Interviewer: The target is a bacterial YdhG-like domain-containing protein, and the binder is a nanobody, with each chain numbered sequentially from its first residue.

Target: MSGNKTKPNNVSVDEFLATVSQERADEARKIIAIMARITGEPAVMWGPSIIGFGSVHYKYDSGREGDMPLLGFSPRKASLTIYFMEGFDQYEDELAQLGKVRTSKGCLYVTKLTNIDIGVLTNMIESSYKLYIKT

Starting binder: QVQLVESGGGLVQPGGSLRLSCAASGITFSIPTMGWYRQAPGKQRELVARSLINGAAIYADSVKGRFTISRDNDKSTVYLQMNSLKPEDTAVYYCNIMIFDFEEPTDSSSWGQGTQVTVSS

Folding the sequences together gives this model.
Amino acid sequence: MSGNKTKPNNVSVDEFLATVSQERADEARKIIAIMARITGEPAVMWGPSIIGFGSVHYKYDSGREGDMPLLGFSPRKASLTIYFMEGFDQYEDELAQLGKVRTSKGCLYVTKLTNIDIGVLTNMIESSYKLYIKT
Amino acid sequence: QVQLVESGGGLVQPGGSLRLSCAASGITFSIPTMGWYRQAPGKQRELVARSLINGAAIYADSVKGRFTISRDNDKSTVYLQMNSLKPEDTAVYYCNIMIFDFEEPTDSSSWGQGTQVTVSS
């Protein structure tokens, strides 16, 4: 049986942002502006809480397949979660300058955007995107 | 449960070549990012190479031009071709997989048991 897969859906981003706090929605709109500018793609809801930009198709040996966004983030109660699917090994200098964040292997957690250097974050997002659009 | 099985390590002379393989099983969700790390005695584990879903690769500076990562999605296998091996490449090499869940915005990773590569005359 197939597991759950994140897919683009017809819920507008504005409708979704109305369900989160005003502060989180304002922060999310700043990240949306950054990612939309970098990708040239519109913000689209993926599943219940992910705001994604662009699309790529994947397929496993089992025949399971689906789509995923090239860039994405989720405005969560505790933090903004921003995906860096390449991990953070190449971002040591940026992370040292970024400000107050936490990372997992491939997620950046930002409790509050005013605690970080948005310019450094923008550079990281741009670098991440360039990895996925190489010709 | 994701499981990773590495193979291909061994003893080789400087300038020689080895090809590491890592077979993954149990992948049921999301896009895996697959890669190789290494850990020499007394050092921290470091990234060697990482293969992204689009086929792009990231390499540590110390191995660029000498190592090539590739993947066979049909076999859920990632490879590391190591050419022009140097004594400083001696380490345990670990396969790593990162899996992202886009419904619950979290990630997870799994590691293999490691395979020893020894470069010595």
């Amino acid at each position: 049986m197939s597991g759950n897969k994140t897919k683009p859906n017809n819920v507008s981003v504005d409708e979704f942002l109305a369900t989160v706090s005003q502060e989180r929605a304002d922060e999310a709109r700043k990240i949306i502006a950054i990612m939309a500018r970098i990708t040239g793609e519109p913000a689209v809801m993926w599943g219940p809480s992910i705001i994604g930009f662009g699309s790529v198709h994947y397929k496993y040996d089992s025949g399971r397949e689906g789509d995923m966004p090239l860039l994405g983030f989720s405005p969560r109660k505790a933090s903004l979660t921003i995906y860096f699917m390449e991990g953070f090994d190449q971002y040591e200098d940026e992370l040292a300058q970024l400000g107050k964040v936490r990372t997992s292997k491939g997620c950046l957690y930002v409790t509050k955007l005013t605690n970080i250097d948005i310019g450094v974050l923008t550079n990281m997002i741009e670098s991440s995107y360039k990895l996925y659009i190489k010709t | 449960q994701v499981q990773l099985v590495e193979s291909g390590g061994g003893l080789v002379q400087p300038g020689g070549s080895l090809r590491l393989s890592c077979a993954a099983s149990g992948i049921t969700f999301s896009i895996p990012t697959m890669g190789w790390y290494r850990q020499a005695p007394g050092k921290q584990r470091e990234l060697v190479a990482r293969s992204l879903i689009n086929g792009a690769a990231i390499y540590a500076d110390s191995v660029k031009g000498r190592f090539t990562i590739s993947r066979d999605n049909d076999k859920s296998t990632v490879y590391l071709q190591m050419n022009s091996l140097k004594p400083e490449d001696t380490a345990v090499y670990y396969c790593n997989i990162m899996i992202f869940d886009f419904e619950e915005p979290t990630d997870s990773s799994s590691w293999g048991q490691g395979t020893q590569v020894t470069v010595s005359s």

Designer: Everything discussed here, structures and effects alike, comes from computation on modelled interfaces, and none of it has been tested in the laboratory.

Interviewer: The first variant carries three substitutions: Phe29Thr in CDR1, and Met98Ala and Glu103His in CDR3. How does it fare?

Designer: Predicted affinity is lower, so the starting design stays the best so far. Phe29 rests against the target's Gly3 and Asn4, while Thr29 only grazes Arg64. Met98 covers the target's Lys105, and Ala98 has no lasting contact. His103 keeps Glu103's contacts with Lys5 and Thr6. The two smaller side chains probably cost packing, but the trio can't be separated.

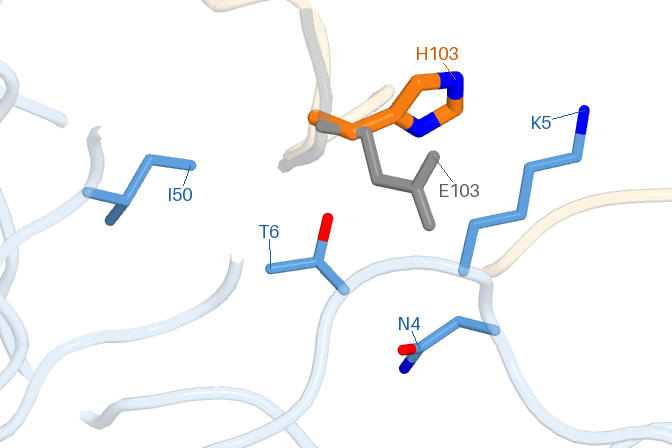
Close-up of Glu103His, with the old side chain gray, the new one orange, and the target's Asn4, Lys5, Thr6 and Ile50 blue. Dashes in these pictures mark polar contacts in a single prediction; some don't hold up in repeat predictions, and the text doesn't count them.

Interviewer: Next, Phe100Tyr alone, also in CDR3.

Designer: This one is disfavored by the calculation and is not kept. Phe100 lies against the target's Tyr83, Met85 and Gly106. Tyr100 gains hydrogen bonds to the backbone of Phe84 and Met85 but gives up Tyr83. The contacts don't clearly explain the result; perhaps the added polarity suits this largely nonpolar spot poorly.

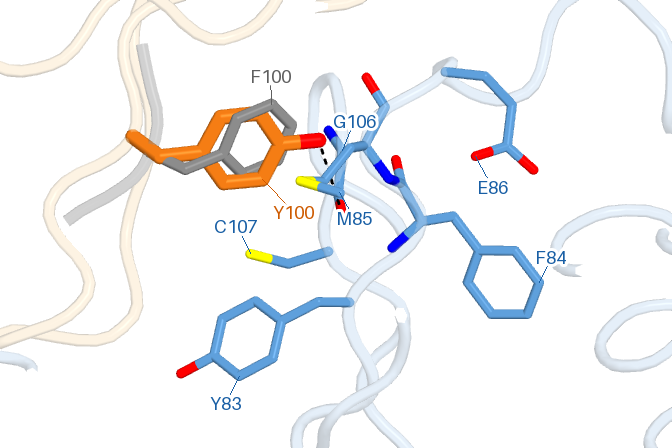
Close-up of Phe100Tyr with the target's Tyr83, Phe84, Met85, Glu86, Gly106 and Cys107.

Interviewer: What about Phe29Gln by itself in CDR1?

Designer: Predicted affinity is essentially unchanged, and the best design so far keeps Phe29. Gln29 loses the packing against the target's Gly3 and Asn4 and finds no stable replacement. Elsewhere, the binder's Asn54 drops a hydrogen bond to the backbone of Leu131. Phe29's packing probably contributes little in this design.

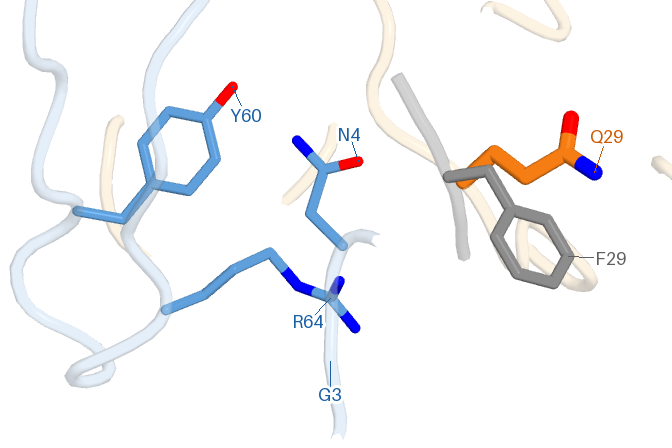
Close-up of Phe29Gln with the target's Gly3, Asn4, Tyr60 and Arg64.

Interviewer: Now Ser30Met in CDR1, Arg50His in CDR2 and Glu103Thr in CDR3, together.

Designer: The calculation sees about the same affinity, so none is carried forward. Met30 packs against the target's Tyr58 and Met68, which Ser30 doesn't. His50 trades Arg50's packing on Glu86 for a hydrogen bond to that residue's backbone. Thr103 stays against Lys5 but loses the backbone hydrogen bond to Thr6. Gains and losses may simply cancel.

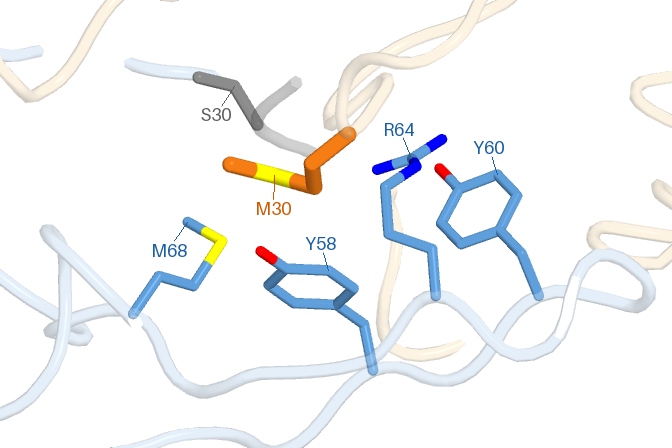
Close-up of Ser30Met with the target's Tyr58, Tyr60, Arg64 and Met68.

Interviewer: Arg50His again, this time with Pro105Thr in CDR3?

Designer: No real change is expected, and the best design so far stands. His50 again bonds to the backbone of the target's Glu86. Pro105 touches Ser74, Arg76, Thr81 and Tyr83; Thr105 keeps only Arg76 and Thr81, but its backbone hydrogen-bonds to Tyr109. The neighboring Glu103 swaps Lys5 for Pro48 and Ser49. Here too, the new bonds may offset the lost packing.

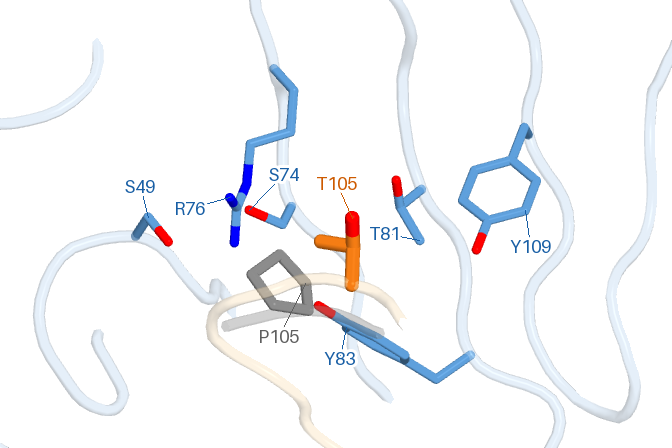
Close-up of Pro105Thr with the target's Ser49, Ser74, Arg76, Thr81, Tyr83 and Tyr109.

Interviewer: And Pro105Ala, on its own?

Designer: This substitution is favored by the calculation and becomes part of the best design so far. Ala105 keeps the target's Arg76 and Thr81, loses Ser74 and Tyr83, and gains a backbone hydrogen bond to Tyr109. The backbone of Phe102 now also bonds to Arg76 and Tyr83. Proline's backbone is limited in hydrogen bonding, so removing it probably lets the loop pair better with the target.

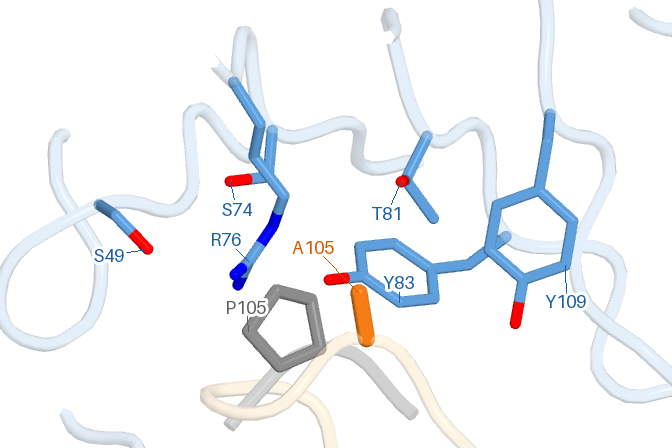
Close-up of Pro105Ala with the target's Ser49, Ser74, Arg76, Thr81, Tyr83 and Tyr109.

Interviewer: With Ala105 in place, the next variant pairs Phe29Gln with Asp107Asn in CDR3.

Designer: The pair is expected to hurt, and neither is kept. Phe29 now packs on the target's Met1, Gly3 and Arg64; Gln29 has only a backbone hydrogen bond to Arg64. Asn107 keeps Asp107's bonds to Ser104 and to the backbone of Lys105 and Gly106, but not the one to Cys107. Losing a negative charge beside Lys105 is a plausible cause. Gln29 alone was neutral in the earlier design, which hints at position 107 without proving it.

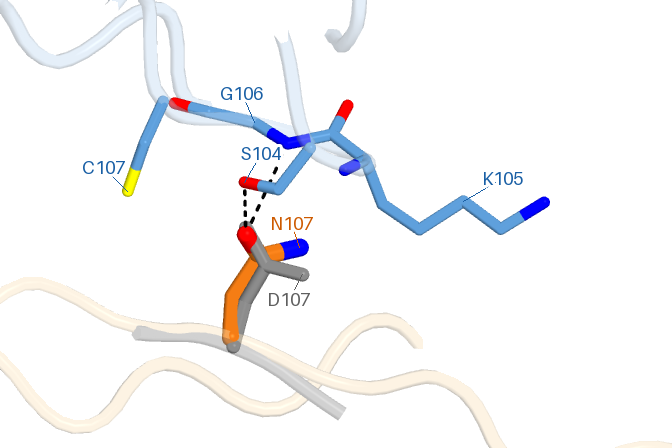
Close-up of Asp107Asn with the target's Ser104, Lys105, Gly106 and Cys107.

Interviewer: Arg50Tyr and Phe102Asn, one in CDR2 and one in CDR3?

Designer: Predicted affinity drops, and both are set aside. Arg50 has a salt bridge with the target's Asp89 and bonds to the backbone of Glu86. Tyr50 still packs on Glu86 and reaches Lys105, but the salt bridge is gone. Phe102 sits among Ile50, Tyr83 and Met85; Asn102 keeps Ile50, gains Thr6, and loses the other two. Losing a charge pair and a greasy side chain would both be expected to cost, though their shares are unknown.

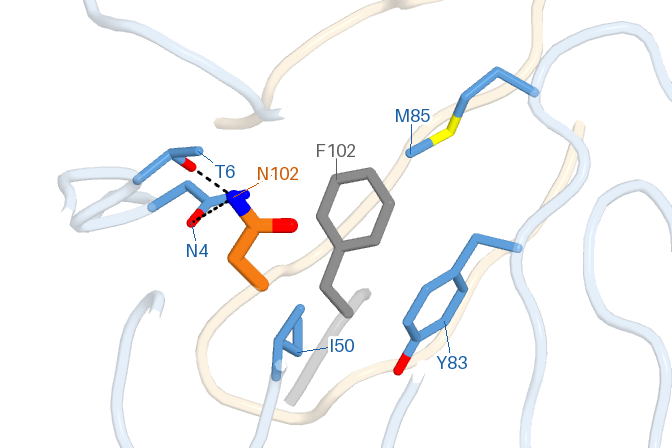
Close-up of Phe102Asn with the target's Asn4, Thr6, Ile50, Tyr83 and Met85.

Interviewer: Then Asn54Val in CDR2 with Ser109Asp in CDR3.

Designer: The calculation favors this pair, and both join the best design so far. Asn54 packs on the target's Tyr132 and bonds to its backbone; Val54 gives that up and packs on Val56. Asp109 stays against Lys105, as Ser109 did, and adds a salt bridge. That pairing of opposite charges is a likely contributor, but the two substitutions weren't separated.

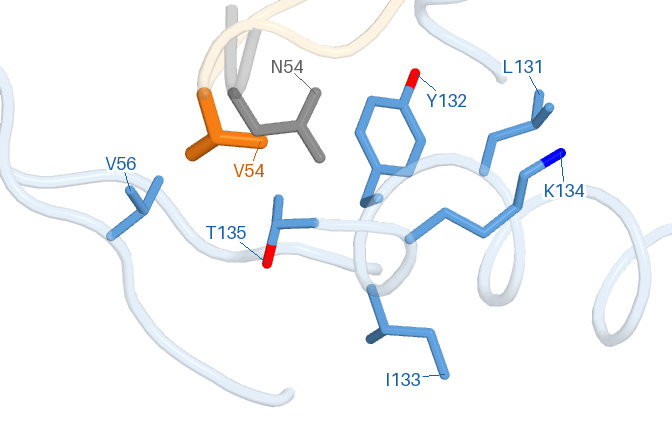
Close-up of Asn54Val with the target's Val56, Leu131, Tyr132, Ile133, Lys134 and Thr135.

Interviewer: Ile31Val, Ala105Val and Asp107Asn come as a trio.

Designer: The trio is predicted to bind less well, so all three are dropped. Val31 does fine, touching the target's Tyr58 and Met68. Val105 gains Ile50, Ser74 and Tyr83 but loses Thr81 and the backbone bond to Tyr109. Asn107 keeps Ser104 but loses its bonds to the backbone of Lys105, Gly106 and Cys107. Those lost polar contacts probably matter, though no single substitution can be blamed.

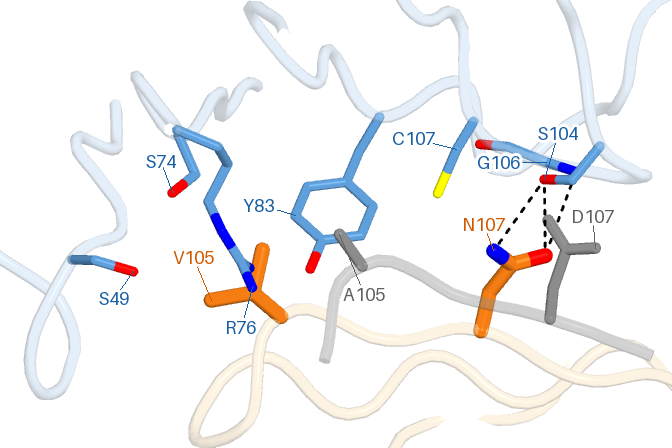
Close-up of Ala105Val and Asp107Asn with the target's Ser49, Ser74, Arg76, Tyr83, Ser104, Gly106 and Cys107.

Interviewer: Glu103His returns, now alone.

Designer: It is expected to hurt, and Glu103 stays. In the current design, Glu103 hydrogen-bonds to the target's Thr6, packs on Pro48, and bonds through its backbone to Arg76. His103 keeps only Pro48, and Ala105 loses its backbone bond to Tyr109. The lost hydrogen bonds are the likely reason.

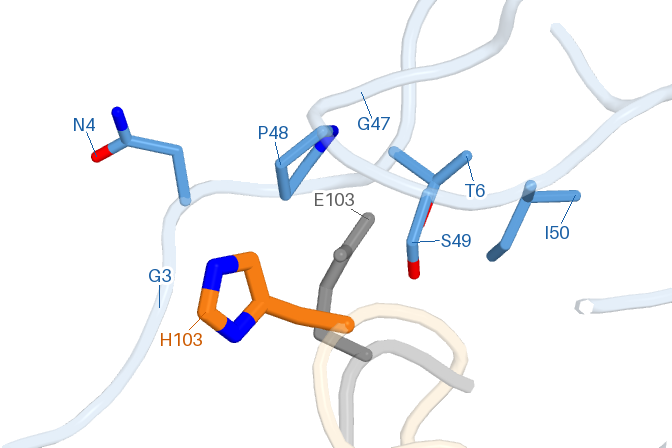
Close-up of Glu103His with the target's Gly3, Asn4, Thr6, Gly47, Pro48, Ser49 and Ile50.

Interviewer: What of Glu103Val together with Thr106Glu, both in CDR3?

Designer: Disfavored again, and nothing is carried forward. Val103 loses all of Glu103's main contacts and merely brushes the target's Ile50. Thr106 makes only light contact with Cys107 and Tyr109, and Glu106 makes none that lasts. Valine cannot replace glutamate's polar contacts, which probably accounts for part of the loss.

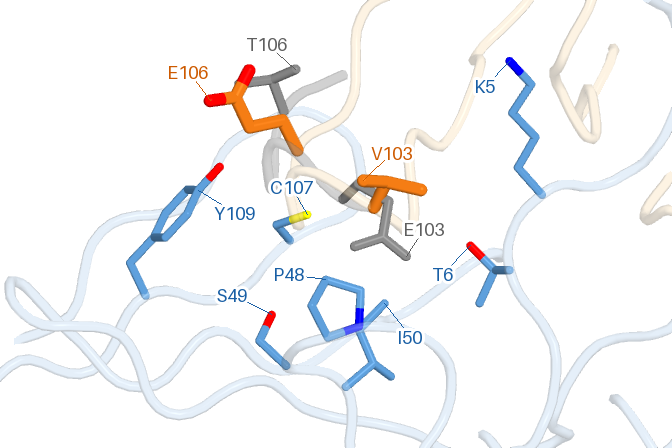
Close-up of Glu103Val and Thr106Glu with the target's Lys5, Thr6, Pro48, Ser49, Ile50, Cys107 and Tyr109.

Interviewer: Three neighbors in CDR1 follow: Ser30Arg, Pro32Tyr and Thr33Val.

Designer: Predicted affinity is higher, and all three enter the best design so far. Arg30 makes a backbone hydrogen bond to the target's Arg64. Pro32 has no stable contact, whereas Tyr32 packs on Tyr60 and bonds to it through its backbone. Val33 loses Thr33's hydrogen bond to the backbone of Met85. The new aromatic contact at Tyr60 plausibly helps, but the three weren't tried apart.

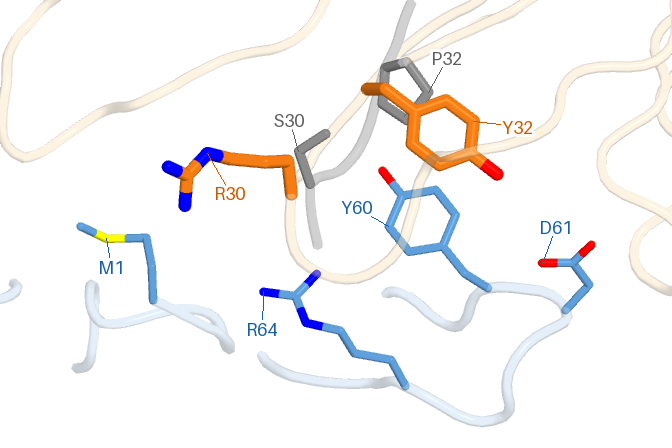
Close-up of Ser30Arg and Pro32Tyr with the target's Met1, Tyr60, Asp61 and Arg64.

Interviewer: Arg50Asp, alone?

Designer: Predicted affinity falls sharply, and Arg50 remains. Asp50 loses the salt bridge with the target's Asp89 and every contact with Glu86. Reversing the charge leaves two negative residues close together, which likely explains much of the damage.

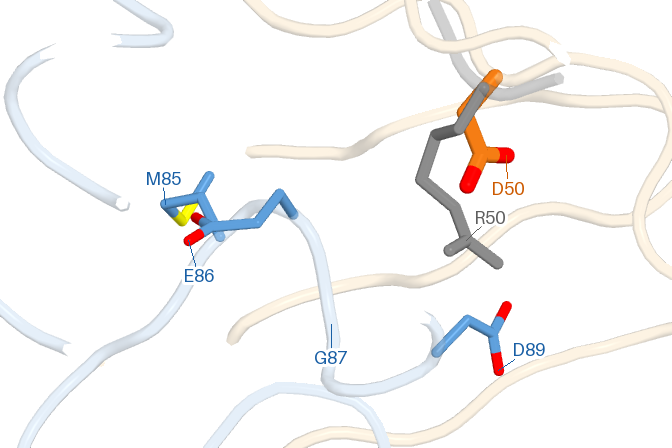
Close-up of Arg50Asp with the target's Met85, Glu86, Gly87 and Asp89.

Interviewer: Ile31Ala in CDR1 plus Glu103Ile in CDR3?

Designer: This pair is strongly disfavored by the calculation, and both are rejected. Ala31 still touches the target's Tyr58, though with a smaller side chain. Ile103 packs on Lys5 but loses Thr6, Pro48 and the backbone bond to Arg76. Phe102 and Ala105 also lose backbone bonds, to Tyr83 and Tyr109. Losing the polar contacts around position 103 probably weighs heavily, but the split is unknown.

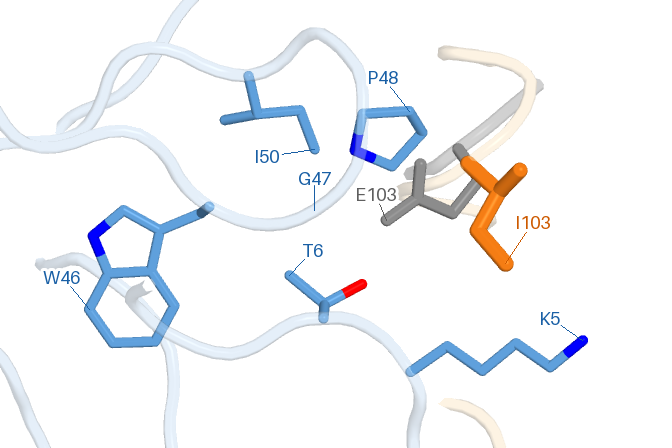
Close-up of Glu103Ile with the target's Lys5, Thr6, Trp46, Gly47, Pro48 and Ile50.

Interviewer: Ile58Phe in CDR2 and Thr106Ala in CDR3?

Designer: The calculation finds little difference, so the best design so far is unchanged. Phe58 moves from the target's Leu131 to Gln90, and Ala106 keeps the same light contact with Cys107 and Tyr109. One modest nonpolar contact seems to replace another.

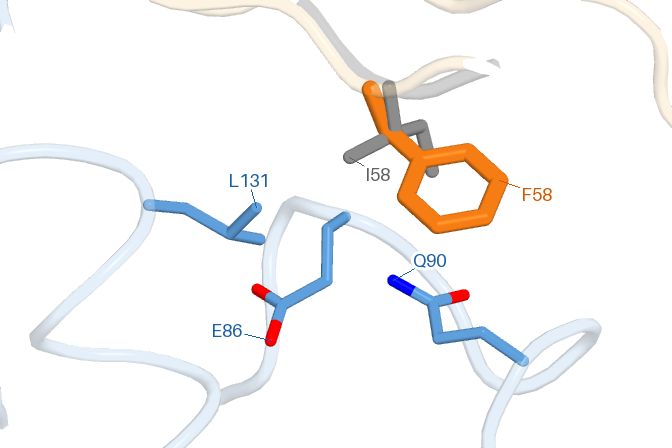
Close-up of Ile58Phe with the target's Glu86, Gln90 and Leu131.

Interviewer: And Gly55Glu in CDR2 with Phe102Leu in CDR3?

Designer: Predicted affinity stays level, and neither is adopted. Glu55 touches the target's Thr135 as lightly as Gly55 does. Leu102 keeps Tyr83, including the backbone hydrogen bond, but loses Met68 and Met85. Leucine is still nonpolar, which may be why the change is tolerated.

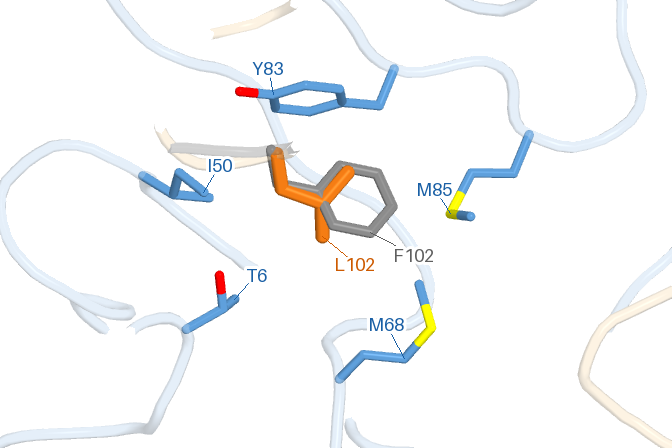
Close-up of Phe102Leu with the target's Thr6, Ile50, Met68, Tyr83 and Met85.

Interviewer: So which design ends up best?

Designer: The one combining Ser30Arg, Pro32Tyr, Thr33Val, Asn54Val, Pro105Ala and Ser109Asp. Its predicted affinity is far higher than the starting design's.

Final binder: QVQLVESGGGLVQPGGSLRLSCAASGITFRIYVMGWYRQAPGKQRELVARSLIVGAAIYADSVKGRFTISRDNDKSTVYLQMNSLKPEDTAVYYCNIMIFDFEEATDSDSWGQGTQVTVSS

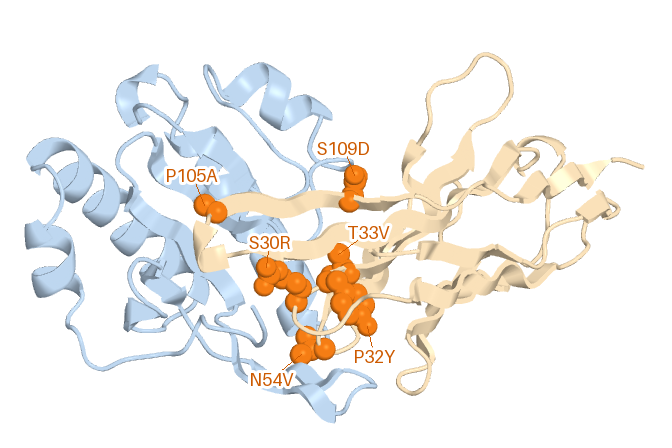
The whole final complex, with the target pale blue, the binder pale orange, and side chains that differ from the start shown as orange spheres.

Interviewer: What does this target want from a binder?

Designer: The predictions favor a positive charge at position 50, facing the target's Glu86 and Asp89. Aspartate there is the clearest thing to avoid; histidine came out even, but only in mixed variants on the starting design. Around the target's Lys105, they favor negative charge: Asp107, whose replacement by asparagine appears in two losing combinations, and probably Asp109, which arrived alongside Val54.

Position 103 favors glutamate in the improved design. Histidine alone is worse there, and valine and isoleucine both appear in losing pairs. Position 105 favors small alanine over proline, while valine lost as part of a trio. Positions 100 and 102 favor nonpolar side chains: phenylalanine beats tyrosine at 100, and at 102 leucine was tolerated in a pair while asparagine was in a losing one.

In CDR1, Arg30, Tyr32 and Val33 are favored as a set, with Tyr32 against the target's Tyr60 the most visible gain. Positions 29 and 58 look more forgiving: Gln29 alone and Phe58 in a pair changed little. All of this is what the predictions favor, and only experiment can say whether any of these designs binds.